Engineer: An arginine sits in a loop of our target, a DRBM domain-containing protein from Agaricomycetes, at the site facing an 89-residue minibinder.

The target sequence is: MSSVDQWRMELNNYLQRSQQTGILSWEVTSSGPPHARIWTAVAYIRGVEYGHASASTSAGAKEEAARQTLSALRAERAGY

The starting binder is: SLLEELLRAARDDPRRMKERVARVPREDLLRLLRELEASYNRIPPSSEVAVRFLQSALMERIEGVGPEAQREAAEILRRIRALKRARNQ

Computed backbone of the complex, before any changes:
Amino acid sequence: MSSVDQWRMELNNYLQRSQQTGILSWEVTSSGPPHARIWTAVAYIRGVEYGHASASTSAGAKEEAARQTLSALRAERAGY
Amino acid sequence: SLLEELLRAARDDPRRMKERVARVPREDLLRLLRELEASYNRIPPSSEVAVRFLQSALMERIEGVGPEAQREAAEILRRIRALKRARNQ
Repeated sequence: MSSVDQWRMELNNYLQRSQQTGILSWEVTSSGPPHARIWTAVAYIRGVEYGHASASTSAGAKEEAARQTLSALRAERAGY
Repeated sequence: SLLEELLRAARDDPRRMKERVARVPREDLLRLLRELEASYNRIPPSSEVAVRFLQSALMERIEGVGPEAQREAAEILRRIRALKRARNQ
């Protein structure tokens, strides 16, 4: 069974290995009526957008943005 | 220009791009970021990954300059994000 915060945990672990958890920040917003809210999460690394996602829950939006962010960080490390 | 050199390197050899950014004088870091903003609409969308790599390398250097430089850099990045969104509509 997948954890509801699997990707946020993996992203945090990745950054913690290099003592860089402080470079990650979040912007989380919502829109729409209370019974049909859409949540948007943006992940920033040193202020640069690395992940951007929307979902029916804030947790879901953050999970997908975290997945995108970790994928991009891994690609950058591999390119050196 | 130096910006064009850095963008080519970011696409072709990100390690070389980071090495070149390491030699940019402190006083030129914000100027490069402003130049990136000013030319953003002329940079092809296919280069967006390279733009992200270059922004990241510049921000890593700017982190060591001080809080005023960090604030100005954050404002420039916000404007670049707005340009990106406008282009994608």

How do they meet?

Analyst: Every structure and outcome here is a computer prediction, not a measurement. That arginine, target Arg46, lies against Met59 of binder helix 4 and forms salt bridges with its Glu60 and Glu63. The same helix reaches target Val48, Tyr50 and Glu76, while binder helix 5 meets target Tyr44, Gly47, Val48 and Glu49.

Engineer: Each step alters the best design so far. What does Arg52Leu+Phe53Ile+Glu60Asp do to the starting binder?

Analyst: It ranks far worse. Originally, binder Arg52 rests on target Tyr50 and pairs with target Glu76, which binder Phe53 also touches. The substitutions remove a charge and a ring and shorten the acid facing target Arg46. No reliable pose emerges, and their effects can't be separated.

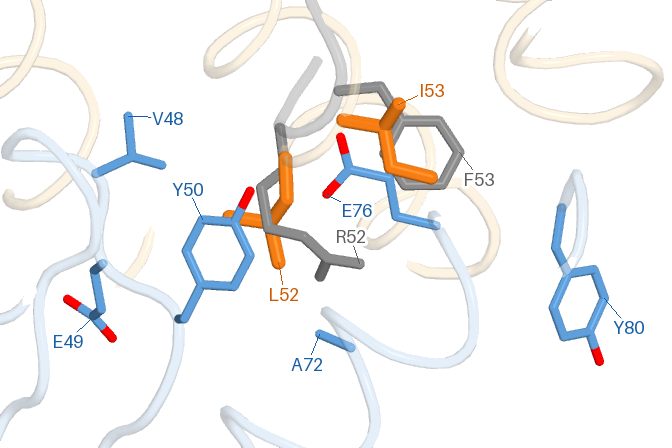
Arg52Leu+Phe53Ile near target Tyr50 and Glu76, with old side chains gray, new ones orange and target residues blue. Each close-up shows one of several predicted models, with close polar atoms joined by dashes; the text counts only contacts that most of the models share.

Engineer: What about Leu77Val, in helix 5?

Analyst: That ranks worse, so leucine stays. Binder Leu77 lies against target Gly47 and Val48. The shorter valine may fit less well in this particular design, but its placement is too uncertain to tell.

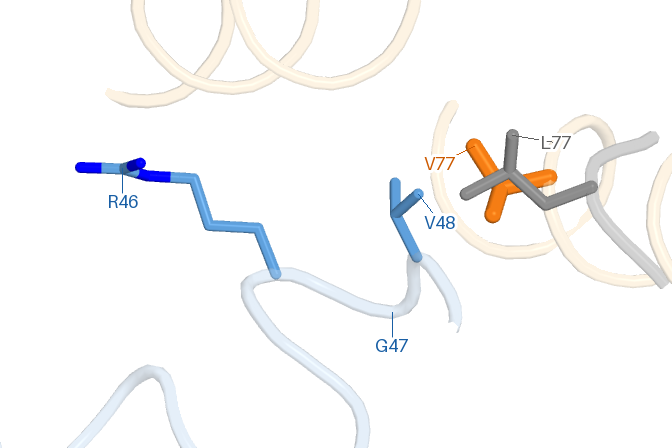
Leu77Val beside target Gly47 and Val48.

Engineer: And Arg15Trp, in helix 2?

Analyst: It ranks far worse. Binder Arg15 only grazes target Tyr80, and the variant has no dependable pose, so contacts don't explain the drop.

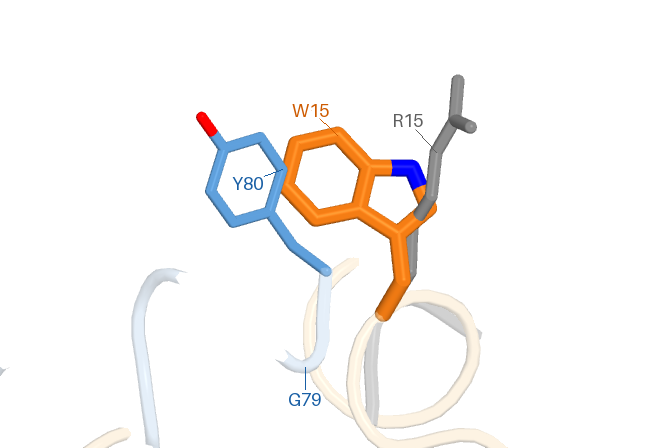
Arg15Trp laid onto the earlier pose, near target Gly79 and Tyr80.

Engineer: How does Arg85Lys fare?

Analyst: The design ranks worse. Binder Arg85, in helix 5, forms a salt bridge with target Glu49. Lysine keeps the charge, so arginine's reach or its broad hydrogen-bonding tip may matter, though the variant's contacts are unresolved.

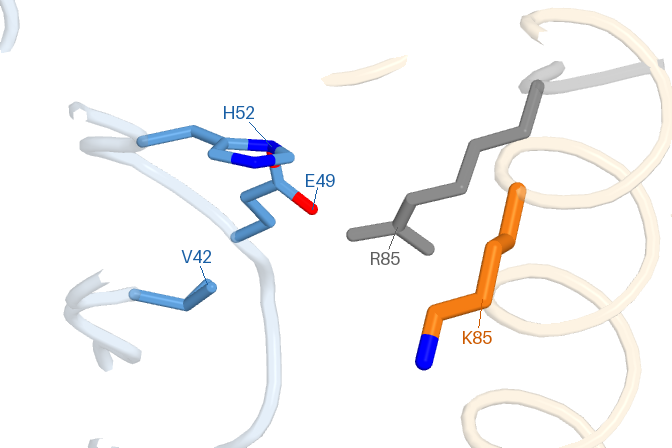
Arg85Lys with target Val42, Glu49 and His52.

Engineer: What happens with Phe53Arg?

Analyst: It ranks better and becomes the best design so far. The binder's phenylalanine leans on target Glu76, whereas arginine hydrogen-bonds to the backbone of target Tyr80. A long, positive hydrogen-bond donor plausibly suits this acidic end of the target's helix more than an uncharged ring does.

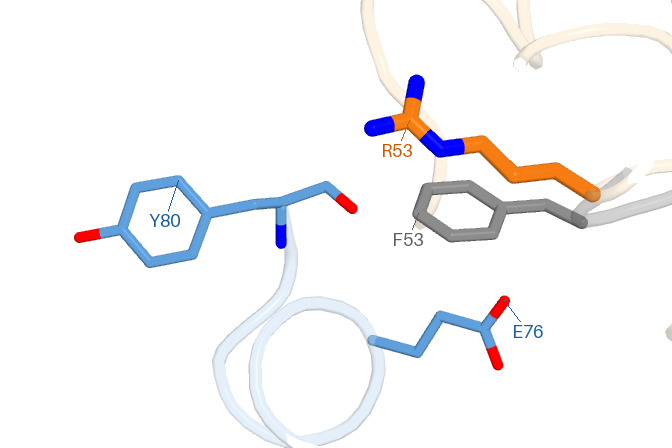
Phe53Arg near target Glu76 and Tyr80.

Engineer: And Pro14Gly+Arg71Ala+Leu77Val?

Analyst: This step ranks better, and all three carry forward. Binder position 14 gives up packing against target Tyr80 for a faint touch on Gly79, and position 71 has no lasting target contact either way. Binder position 77 shifts from target Gly47 to Val48. Binder Arg53 also settles against target Glu76 and Tyr80, and binder Glu63 against target Arg46. Glycine's flexibility may allow that adjustment. Since Leu77Val alone ranks worse in the starting binder, its effect either depends on context or is outweighed here.

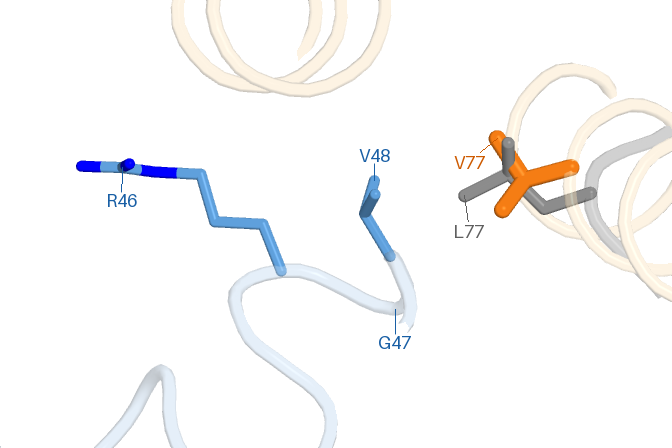
Leu77Val alongside target Arg46, Gly47 and Val48.

Engineer: What comes of Met59Gln+Glu60Asp+Val77Ile?

Analyst: It ranks far worse, with no trustworthy placement. Beforehand, binder Met59 and Glu60 lie against target Arg46, and binder Val77 against target Val48. A more polar neighbor for the arginine, a shorter acid or extra bulk at 77 could each be responsible.

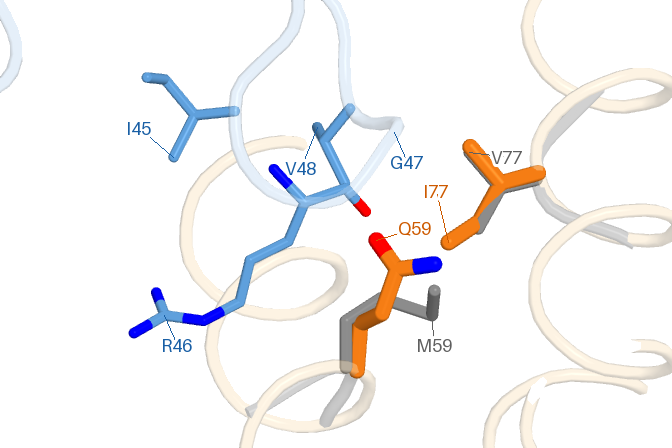
Met59Gln+Val77Ile laid onto the earlier pose, by target Arg46 and Val48.

Engineer: How about Gly14Phe+Met17Leu+Lys84Arg?

Analyst: That combination ranks far worse. Binder Gly14 skims target Gly79, binder Met17 has no stable contact, and binder Lys84 pairs with target Glu49. A ring replacing glycine might crowd the target's tail, but without a credible pose that is a guess.

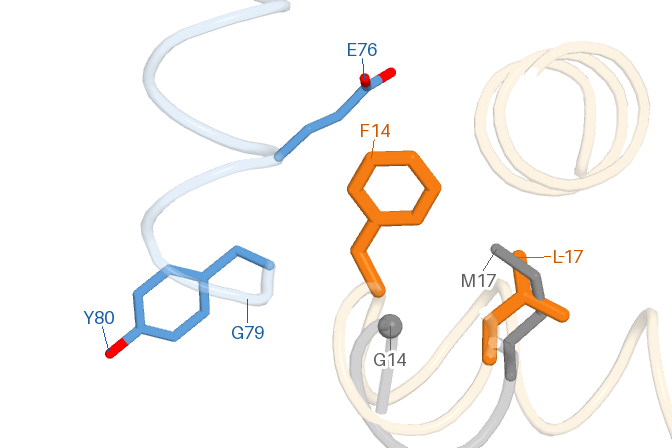
Gly14Phe+Met17Leu laid onto the earlier pose, near target Glu76, Gly79 and Tyr80.

Engineer: And Lys84Tyr?

Analyst: It ranks far worse. Tyrosine lacks the charge that binder Lys84 uses in its salt bridge to target Glu49. Losing that attraction is a likely cause, although the ring's bulk could contribute and the new arrangement is uncertain.

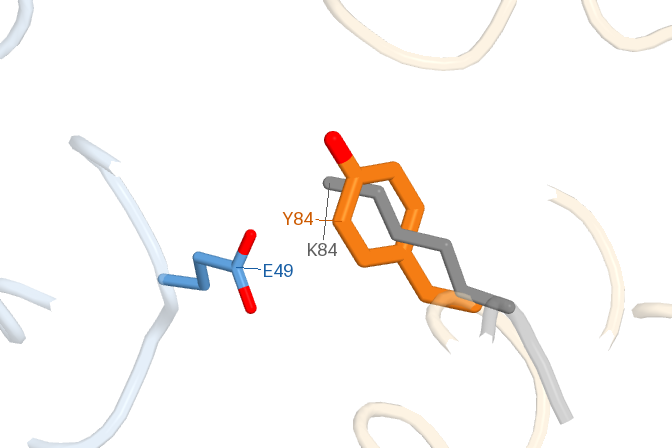
Lys84Tyr with target Glu49.

Engineer: What does Met17Leu+Ser56Ala+Val65Ala give?

Analyst: A design that ranks better, so all three are kept. Binder Ala56 loses serine's hydrogen bond to target Tyr50 but still nestles against it, as suits a methyl group beside an aromatic ring. Binder Leu17 now brushes target Tyr80, while loop position 65 still makes no regular contact. The backbone of binder Ala10 gains a hydrogen bond to target Tyr80. Meanwhile, binder Arg53 loses its bond to that residue's backbone, and binder Arg81 its bond to target Tyr44. No single substitution can take the credit, but a design can evidently improve while giving up hydrogen bonds.

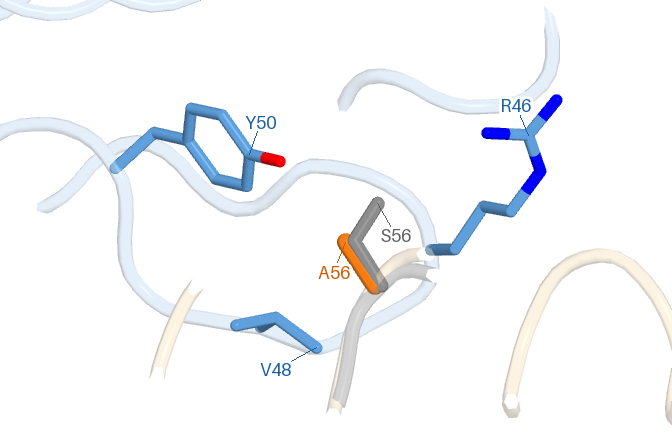
Ser56Ala among target Arg46, Val48 and Tyr50.

Engineer: What about Ala9Lys+Arg53Leu+Glu63Phe?

Analyst: This ranks far worse and can't be placed reliably. Binder Ala9 hardly meets target Tyr80, but binder Arg53 lies against target Glu76 and Tyr80, and binder Glu63 pairs with target Arg46. Hydrophobic replacements at 53 and 63 probably match these charged patches poorly.

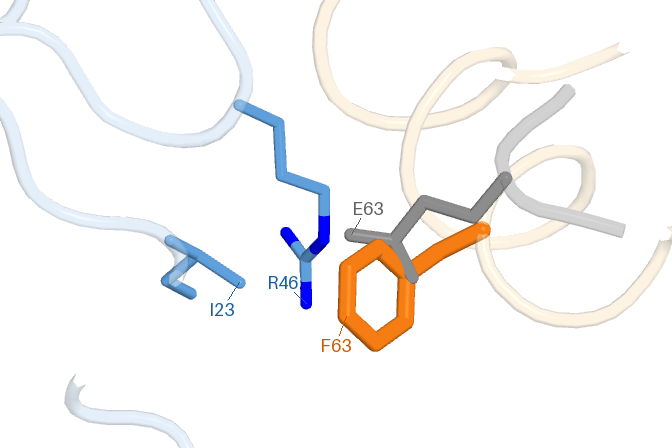
Glu63Phe near target Ile23 and Arg46.

Engineer: And Asp12Ile+Arg52Glu+Arg85Asn?

Analyst: The result ranks far worse. Binder Asp12 only skirts the target's tail, while binder Arg52 and Arg85 form salt bridges with target Glu76 and Glu49, respectively. Glutamate at 52 could repel its former partner, and asparagine at 85 is short and neutral. That is inference, as the new pose is unclear.

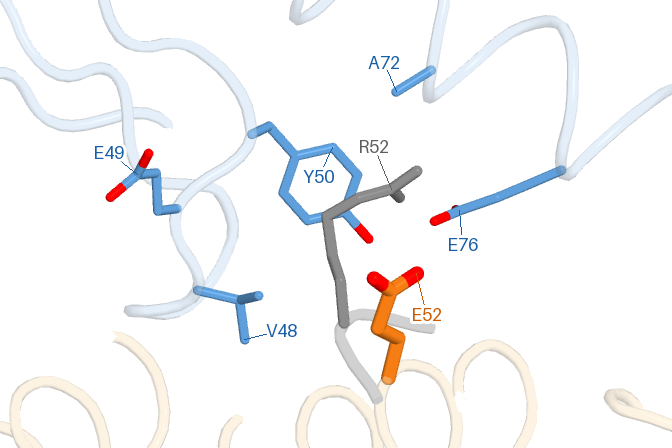
Arg52Glu beside target Tyr50 and Glu76.

Engineer: How does Leu36Ile+Glu60Arg+Val77Ala do?

Analyst: It ranks worse. Binder Arg60 puts a positive charge beside target Arg46, though a new salt bridge with target Glu76 may partly compensate. Binder Ala77 leaves target Val48 and just grazes Gly47, and binder position 36 has no persistent contact before or after. Among other shifts, binder Arg85 switches from target Glu49 to Glu27.

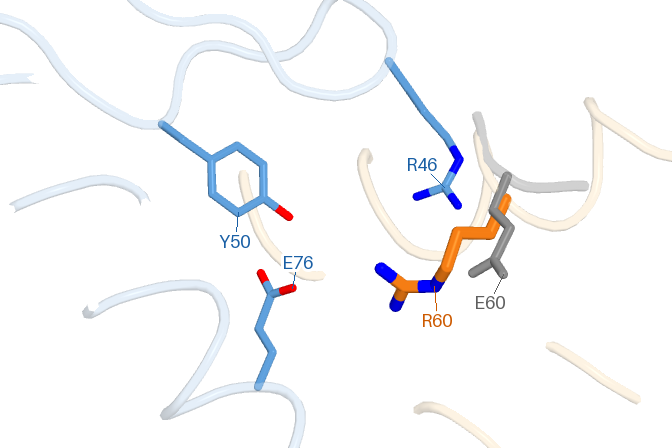
Glu60Arg with target Arg46, Tyr50 and Glu76.

Engineer: What follows from Gln55Met+Val77Leu+Arg81Val?

Analyst: A far worse ranking, and no convincing pose. Binder Gln55 and Val77 both touch target Val48 beforehand. Binder Arg81 lies along target Tyr44 and hydrogen-bonds to the backbone of target Gly47. Valine's side chain cannot make that bond, which may account for part of the loss.

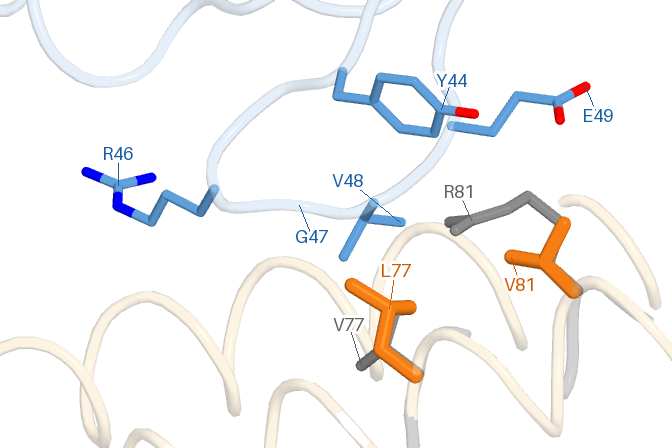
Arg81Val+Val77Leu laid onto the earlier pose, by target Tyr44, Gly47 and Val48.

Engineer: And Glu60Asp by itself?

Analyst: It ranks far worse. Binder Asp60 keeps the salt bridge with target Arg46 but loses glutamate's packing against it. Binder Glu63 also stops packing there, binder Ala10 loses its bond to target Tyr80, and binder Arg85 trades target Glu49 for Glu27. New contacts, such as binder Lys18 with the backbone of target Glu76, don't rescue it. Being one methylene shorter, aspartate may hold its salt bridge only by shifting the interface.

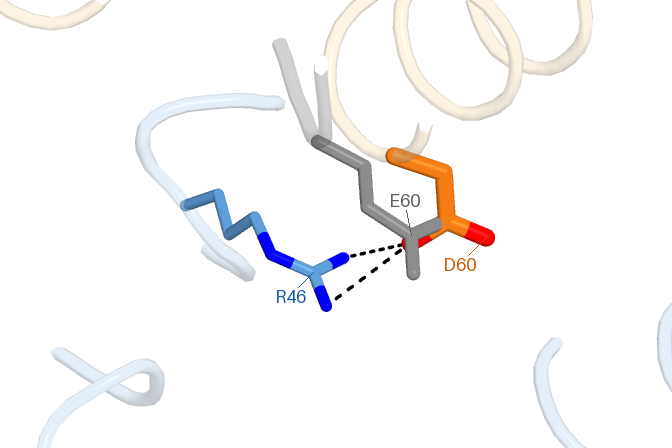
Glu60Asp facing target Arg46.

Engineer: What about Asp13Asn+Gly14Ser+Glu60Lys?

Analyst: That ranks far worse. Binder Asn13 now rests on target Tyr80, and binder Ser14 adds hydrogen bonding to that residue's backbone and contact with target Glu76. However, binder Lys60 replaces the salt bridge to target Arg46 with a like charge, binder Arg53 loses its packing, and binder Ala10 its hydrogen bond. Repulsion and those losses probably outweigh the gains.

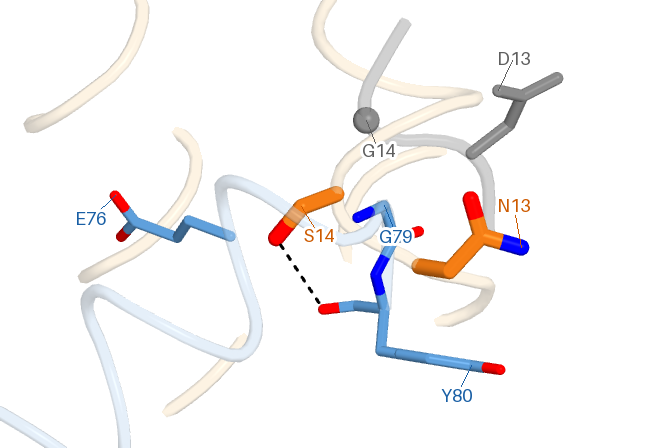
Gly14Ser+Asp13Asn near target Glu76, Gly79 and Tyr80.

Engineer: And Arg52Gln+Arg53Gly+Arg81Leu?

Analyst: It ranks far worse, leaving the pose undetermined. Between them, these binder arginines contact target Tyr44, Gly47, Tyr50, Glu76 and Tyr80. The replacements lack their charge and reach, and glycine may also destabilize helix 4.

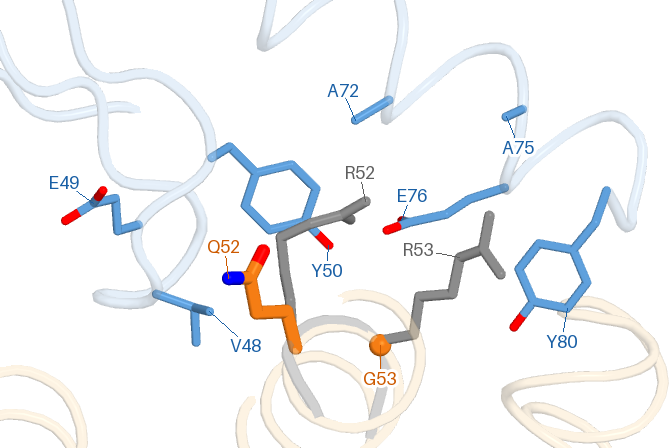
Arg52Gln+Arg53Gly laid onto the earlier pose, near target Tyr50, Glu76 and Tyr80.

Engineer: Which design is best overall?

Analyst: The one carrying Pro14Gly+Met17Leu+Phe53Arg+Ser56Ala+Val65Ala+Arg71Ala+Leu77Val. It ranks far better than the start, and its interface is predicted with confidence.

Its sequence is: SLLEELLRAARDDGRRLKERVARVPREDLLRLLRELEASYNRIPPSSEVAVRRLQAALMERIEGAGPEAQAEAAEIVRRIRALKRARNQ

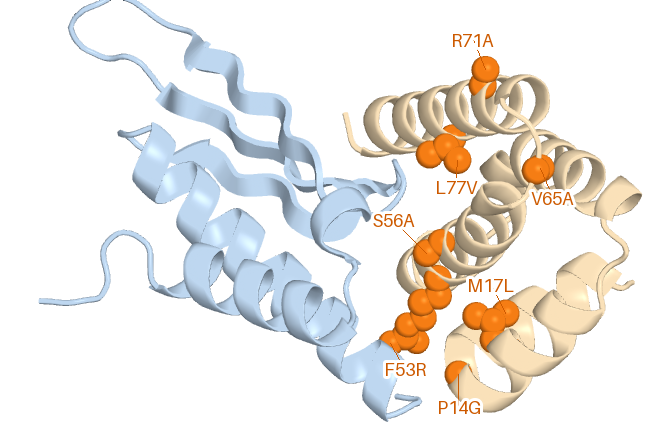
The final complex, with the target pale blue, the binder pale orange and side chains that differ from the start as orange spheres.

Engineer: So what does this target want from a binder?

Analyst: The predictions favor surrounding target Arg46 with binder Met59, Glu60 and Glu63. The evidence is clearest at 60, where length appears to matter as well as charge. They also favor long, positive side chains opposite the target's acids: binder Arg52 and Arg53 by target Glu76, and binder Lys84 and Arg85 by target Glu49. Single substitutions support the choices at 53, 84 and 85.

The remaining preferences rest on combined substitutions and are less certain. Binder Gln55 and Val77 cover target Val48, a small Ala56 meets target Tyr50, and binder Arg81 spans target Tyr44 and the Gly47 backbone. Binder Ala10 and Gly14 hold the target's tail through their backbones.

The predictions argue against shortening or reversing the acid at binder position 60, stripping charge from the interface arginines and lysine, or putting bulky rings at the start of helix 2. Even conservative substitutions need care, since Glu60Asp and Arg85Lys both preserve charge and still rank worse.